Designing a nanobody against Pseudomonas prophage PssSM-03

Our target is a protein, or possibly one domain of a protein, from the Pseudomonas prophage PssSM-03: MSKQFDMELFLAGVLTGSHATRRRHVRQAKIIQAEIAEHWQRKTPWAWQRKHVAWFLDHRLAERSQATRYYYLLTVQLLARRLETSWVFHR

The site combines its N-terminal stretch with nearby helices and loops. We start from this nanobody: EVQLVESGGGLVQPGRSLTLSCAASGFTVRLATMGWYRQAPGKQRELVAAILRERLNYADSVKGRFTISRDNAKNSIYLQMNSLRPEDTALYYCAAALPYSEFTYWGQGTQVTVSS

Folding the sequences together gives this model.
Amino acid sequence: MSKQFDMELFLAGVLTGSHATRRRHVRQAKIIQAEIAEHWQRKTPWAWQRKHVAWFLDHRLAERSQATRYYYLLTVQLLARRLETSWVFHR
Amino acid sequence: EVQLVESGGGLVQPGRSLTLSCAASGFTVRLATMGWYRQAPGKQRELVAAILRERLNYADSVKGRFTISRDNAKNSIYLQMNSLRPEDTALYYCAAALPYSEFTYWGQGTQVTVSS
Repeated sequence: MSKQFDMELFLAGVLTGSHATRRRHVRQAKIIQAEIAEHWQRKTPWAWQRKHVAWFLDHRLAERSQATRYYYLLTVQLLARRLETSWVFHR
Repeated sequence: EVQLVESGGGLVQPGRSLTLSCAASGFTVRLATMGWYRQAPGKQRELVAAILRERLNYADSVKGRFTISRDNAKNSIYLQMNSLRPEDTALYYCAAALPYSEFTYWGQGTQVTVSS
């Protein structure tokens, strides 16, 4: 029986860095996934467009620190790399 | 229909080696992210190793001891486990993330027990 989408396996081919860093990327990617799925009904990264990710960065991180935004941008960069796409966002 | 069938588990003594196999059908392993997960009693499932194209990823706890590999002709992946320790005891699962799929596919698991 197939199971629900696993973000960790999806990213495993592009994850780098320490164990802690890889875990942070996966955690943040799951948060992005959950927010986009709730707001846009796009369940997996395969269905994302730049506008969905831009919405997350602009509306769900508005009250977060600049450091937190930067770490999410690093995770978005990994997601873009895994999807073989070239999204560009402001820091 | 996507299927993943693991084999090669068993009871081994600490310090010994074991090779797990996962035969895939219904998709081409070359195009997927393939991985090995394990789950010990009372613990959460953890990703042990993954392969996508030429890129490999390992859990820190197994790096240097375990090797994931892919044989495209046999449509299979393997996990070579060397220097086995009691803490490697777990049910090992093969998993596949296919392009454009909203699902991750899982095998039934194969038990590895490392004990004196």

Both chains are numbered sequentially, without an antibody scheme. Every binding outcome here is computed from a predicted structure, and nothing is measured.

At the start, the binder's CDR3 loop runs along target Ser2 to Asp6 and reaches Trp46, while CDR2 meets target Ala12, Gly13, Arg82 and Glu84. Each design is made from, and compared with, the best design so far, and only improvements carry forward.

We begin in CDR3 with Ala96→Leu, Pro99→Phe and Ser101→Phe, which together are predicted to bind far more weakly. Pro99 rested on target Trp46, while the other two only grazed the target. No reliable pose emerges, so crowding by three larger side chains is only a guess.

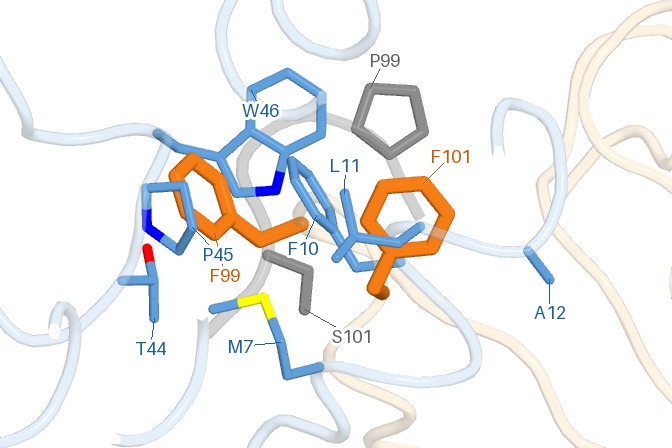
Ser101→Phe and Pro99→Phe on the earlier pose near target Phe10 and Trp46, with old side chains gray, new ones orange and target residues blue. Throughout, dashed lines are the polar contacts of just the one model drawn; some don't hold up in repeat predictions, and the text doesn't count them.

With Ala50→Pro, Ala96→Gly and Ser101→Thr, the design is predicted to bind worse. Pro50 in CDR2 gains packing on target Ala12, but Gly96 and Thr101 contribute little contact. Other binder residues lose packing on target Leu9 and Gly13, which may outweigh the gain.

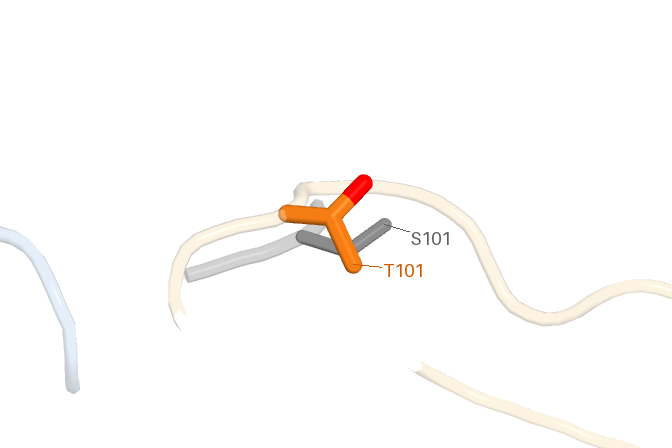
Ser101→Thr, with no target residue near enough to draw.

Next come Leu52→Gln, Thr104→Trp and Tyr105→Ile, and predicted binding is much weaker. Thr104 hydrogen-bonded to the backbone of target Lys3 and Asp6, and tryptophan may not fit there. Without a trustworthy pose, we cannot single it out.

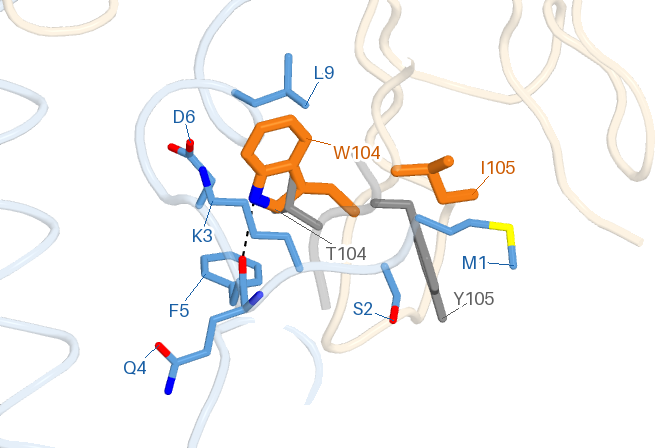
Thr104→Trp and Tyr105→Ile beside target Met1 to Asp6.

Leu52→Tyr alone is predicted to bind about as well, so leucine stays. Tyrosine keeps the packing on target Gly13 and Arg82 and adds hydrogen bonds to Arg82 and Glu84. Extra hydrogen bonds need not pay, perhaps because they replace bonds to water.

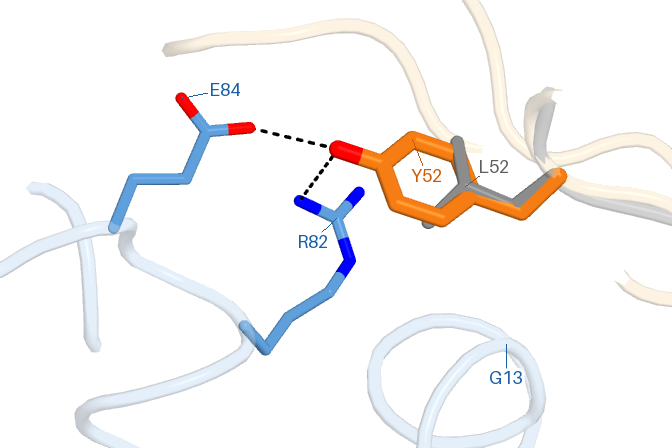
Leu52→Tyr with target Gly13, Arg82 and Glu84.

The combination Arg53→Tyr, Arg55→Asn and Thr104→Ile is predicted to bind far worse. Ile104 packs broadly along the target's N-terminal stretch, and Asn55 still bonds to target Gly13. However, Arg53's salt bridge to target Glu84 and Thr104's hydrogen bond to target Asp6 disappear, and either loss could matter.

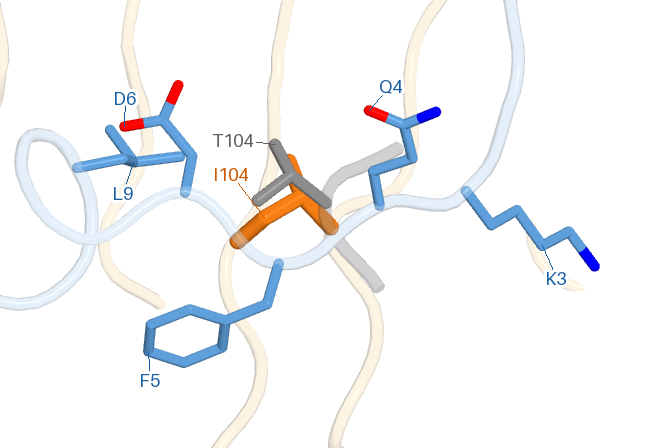
Thr104→Ile with target Lys3 to Asp6 and Leu9.

Tyr100→Ile, by itself, is predicted to bind far more weakly. The tyrosine lay against target Trp46, and with isoleucine the binder cannot be placed reliably. This suggests that the tryptophan suits a flat aromatic partner better than a branched one.

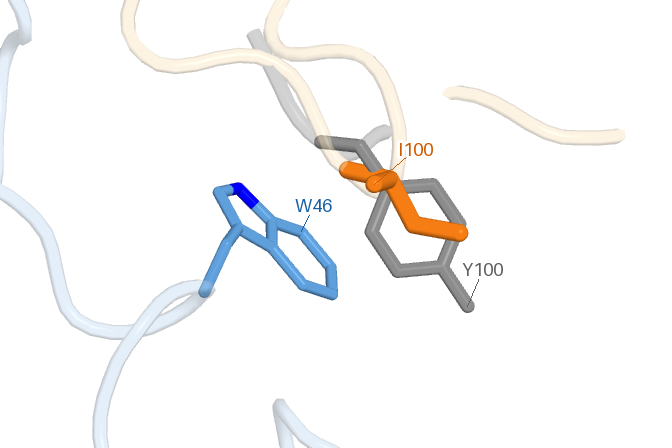
Tyr100→Ile beside target Trp46.

Now take Pro99→Glu, Ser101→Gly and Phe103→Arg. This design is predicted to bind more tightly and becomes the best design so far. Glu99 keeps the packing on target Trp46 and adds a salt bridge to target Arg82. Gly101's backbone hydrogen-bonds to that same tryptophan, and Arg103 adds hydrogen bonds to target Ser2. Any of these might help.

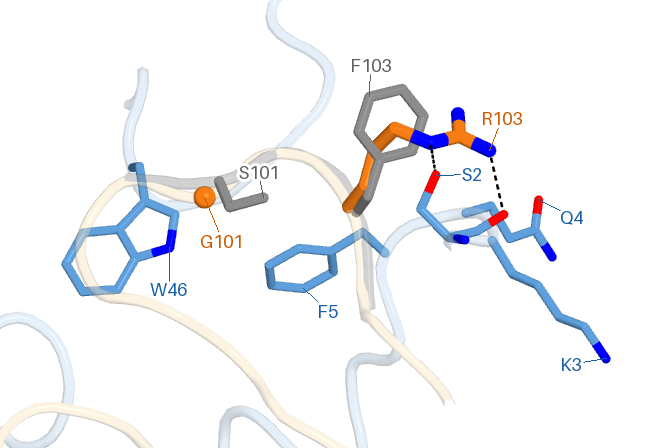
Phe103→Arg and Ser101→Gly with target Ser2, Lys3 and Trp46.

Adding Leu52→Gln, Arg55→Trp and Glu99→Ile makes predicted binding far worse. Both new CDR2 residues still touch target Gly13, but Ile99 offers target Arg82 only a backbone hydrogen bond in place of the salt bridge. Binder Tyr100 also comes off target Trp46.

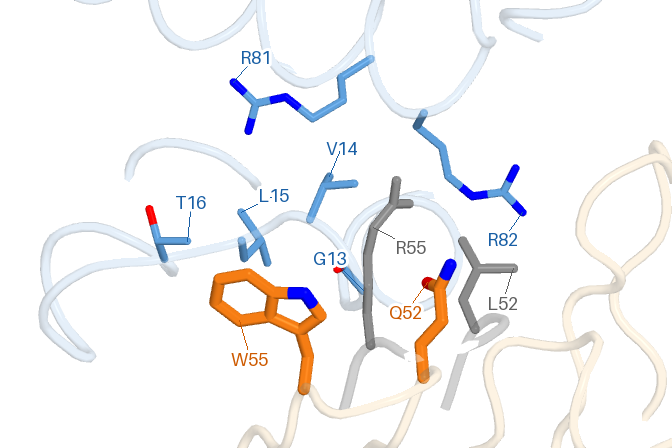
Arg55→Trp and Leu52→Gln near target Gly13, Arg81 and Arg82.

What about Glu99→Ile alone? It is predicted to bind much more weakly, so it could account for the previous result. The salt bridge and the packing on target Trp46 go, and binder Thr33 and Leu52 lose their hold on target Arg82. A negative charge seems to suit this spot.

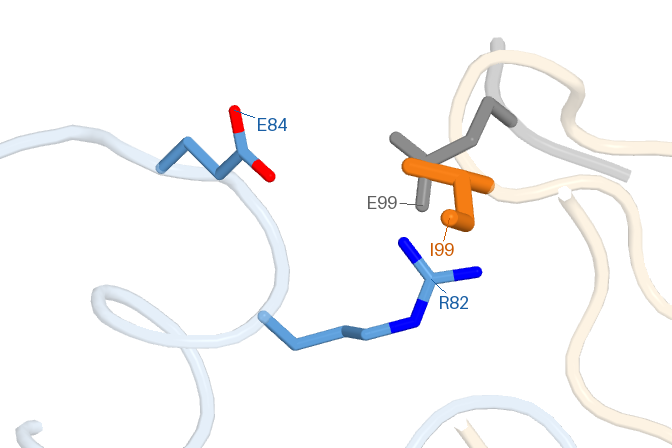
Glu99→Ile near target Arg82 and Glu84, with the old binder laid onto the new pose.

A design with Arg55→Lys, Gly101→Ser and Arg103→Phe is predicted to bind worse. Lys55 still packs on target Gly13, but the two reversions give up hydrogen bonds to target Trp46 and Ser2. Glu99 may therefore not explain the whole earlier gain, though the lysine clouds the comparison.

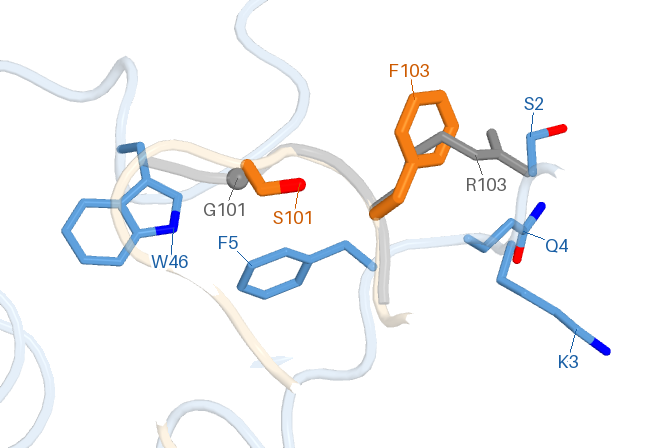
Arg103→Phe and Gly101→Ser with target Ser2, Lys3 and Trp46.

For Ala50→Leu, Tyr58→Val and Arg103→Tyr, the prediction is far weaker binding. Ala50 only brushed target Leu9 and Ala12, Tyr58 brushed target Arg22, and Arg103 bonded to target Ser2. The new pose is too uncertain to explain the drop.

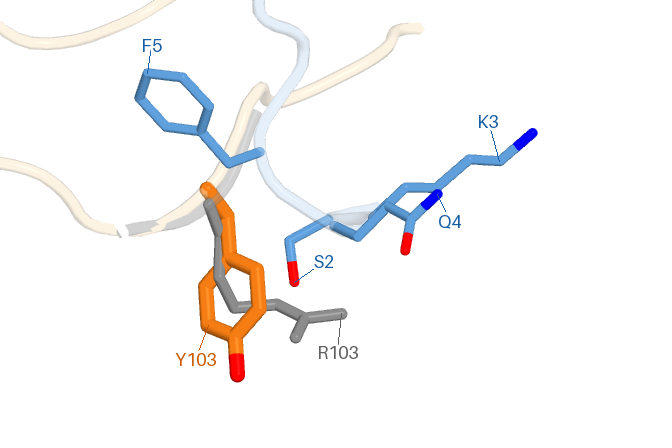
Arg103→Tyr on the earlier pose, beside target Ser2 to Phe5.

Ala97→Leu, in CDR3, is predicted to bind better, and we keep it. Alanine touched only target Leu9, whereas leucine also reaches Phe5 and Phe10, probably filling this hydrophobic patch more completely. Notice that Glu99's salt bridge is absent from this model, so a design can improve without it.

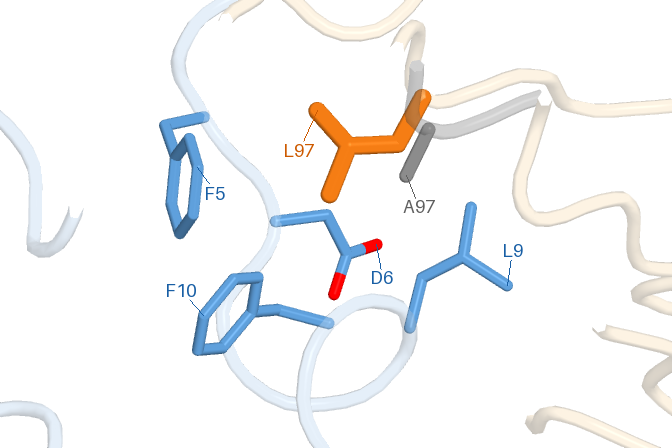
Ala97→Leu among target Phe5, Leu9 and Phe10.

With Leu52→Arg, Asn57→Thr and Arg103→Asp, the nanobody is predicted to bind more tightly, and all three carry forward. Arg52 forms a salt bridge with target Glu84, despite lying near the like charge of Arg82. Thr57 keeps a hydrogen bond to target Ala12 but loses the one to Leu15. Asp103 trades target Ser2 for packing on Lys3, whose positive charge may suit it. Glu99's salt bridge also returns, so we cannot apportion the credit.

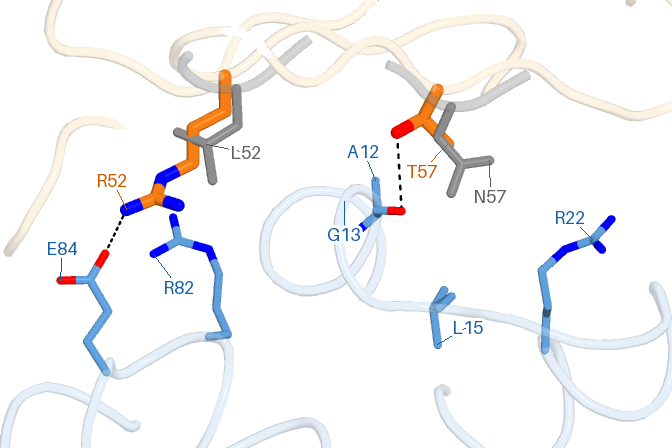
Asn57→Thr and Leu52→Arg with target Ala12, Arg82 and Glu84.

Back in CDR3, Leu97→Val, Glu102→Asn and Thr104→Glu are predicted to bind far worse. The old residues packed on target Phe5, Phe10, Thr44 and Asp6. Valine may be too short, or Glu104 may repel that aspartate, but we have no dependable pose to check.

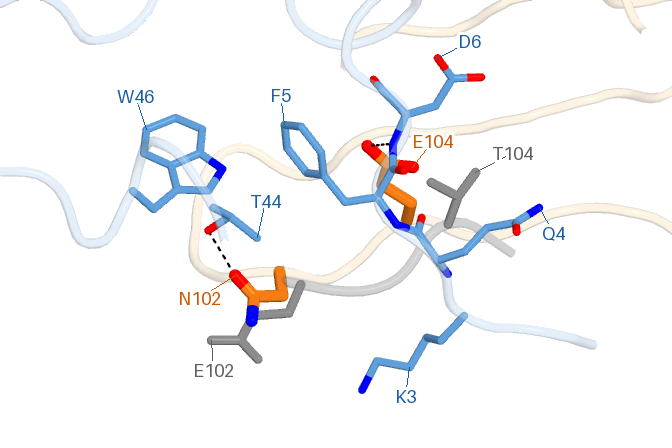
Thr104→Glu and Glu102→Asn near target Lys3, Asp6 and Thr44.

Then we have Thr33→Val, Thr57→Asn and Leu97→Val, and predicted binding falls steeply. Thr33, in CDR1, hydrogen-bonded to target Arg82, and valine lacks its hydroxyl. That or the shorter side chain at 97 could be responsible, although the model settles on no clear arrangement.

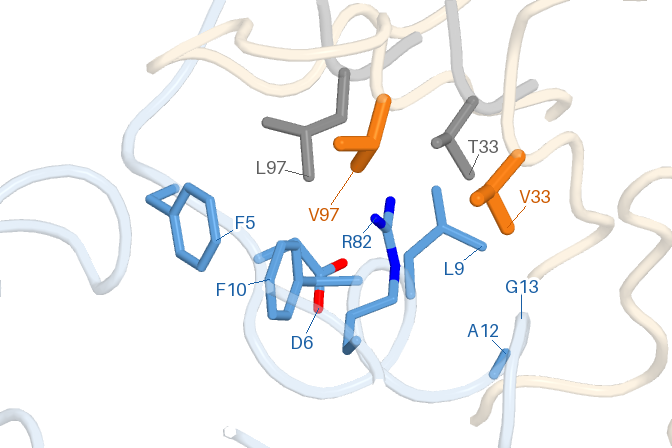
Leu97→Val and Thr33→Val near target Phe5, Leu9, Phe10 and Arg82.

The single mutation Arg52→Phe is predicted to bind more weakly. Phenylalanine still packs on target Arg82 but cannot form the salt bridge to Glu84, and binder Glu99 loses its salt bridge too. Arginine apparently gains more from its acidic partner than it pays for its basic neighbour.

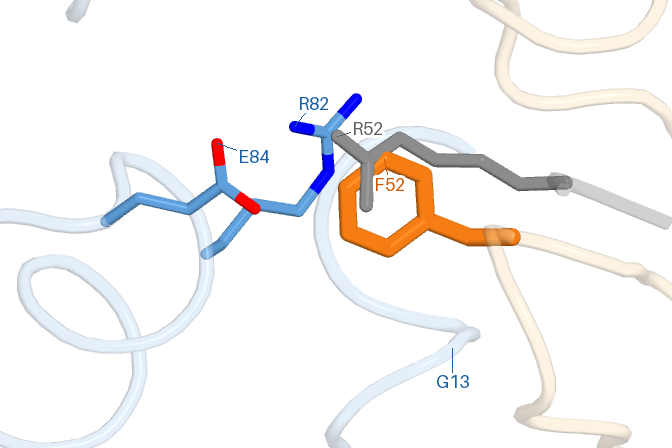
Arg52→Phe with target Gly13, Arg82 and Glu84.

Together, Arg53→Asn, Arg55→Phe and Leu97→Val are predicted to bind much worse. Asn53 loses the salt bridge to target Glu84, Phe55 loses the hydrogen bond to target Gly13, and Val97 touches target Leu9 in place of Phe5 and Phe10. Each is a plausible cost.

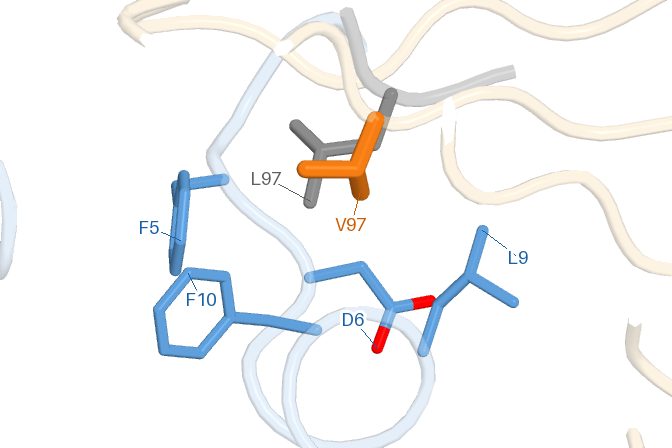
Leu97→Val among target Phe5, Leu9 and Phe10.

A design carrying Ala50→Pro, Thr57→Asn and Glu99→Arg is predicted to bind far more weakly. Pro50 and Asn57 both contact target Ala12. Arg99 still packs on target Trp46, but its reversed charge removes the salt bridge to Arg82, a likely contributor.

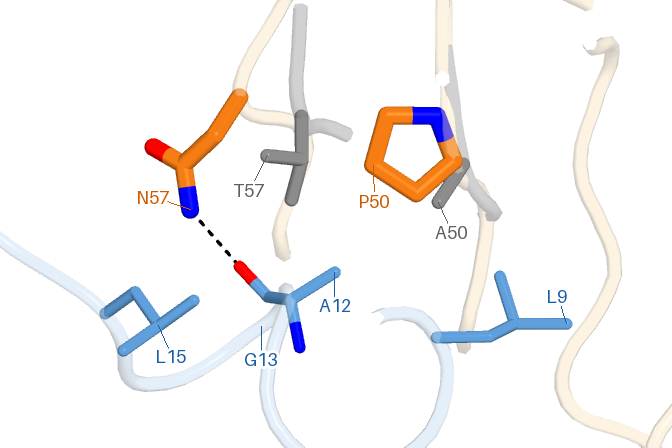
Thr57→Asn and Ala50→Pro near target Leu9, Ala12 and Leu15.

The best design overall carries Leu52→Arg, Asn57→Thr, Ala97→Leu, Pro99→Glu, Ser101→Gly and Phe103→Asp. It is predicted to bind far more tightly than the starting nanobody, with a confidently modelled interface: EVQLVESGGGLVQPGRSLTLSCAASGFTVRLATMGWYRQAPGKQRELVAAIRRERLTYADSVKGRFTISRDNAKNSIYLQMNSLRPEDTALYYCAALLEYGEDTYWGQGTQVTVSS

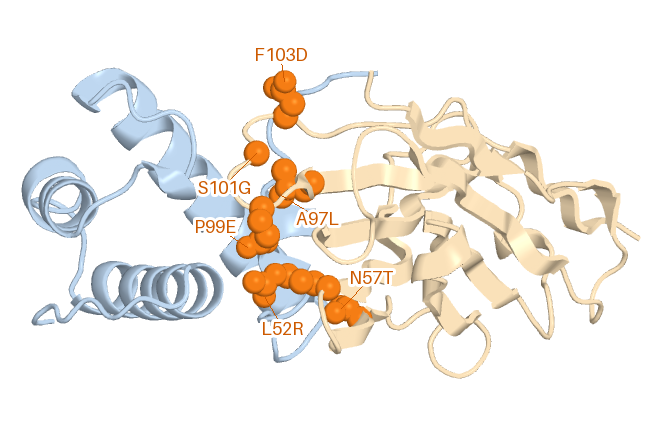
The final complex, with the target pale blue, the binder pale orange and mutated side chains as orange spheres.

So what does this target want? Judging from single mutations, the predictions favor leucine at binder position 97 against target Phe5 and Phe10, an aromatic ring at 100 against target Trp46, glutamate at 99 facing target Arg82, and arginine over phenylalanine at 52 facing target Glu84.

Less directly, from combined mutations, they favor Arg53 for the same target glutamate, hydrogen-bonding threonines at 33 and 104, glycine at 101 and a polar, charged residue at 103. They argue against a hydrophobic isoleucine or a positive charge at 99 and against losing the ring at 100. More tentatively, they disfavor shortening 97, enlarging Ala50 or replacing Thr104, where CDR3 pairs with the target's backbone.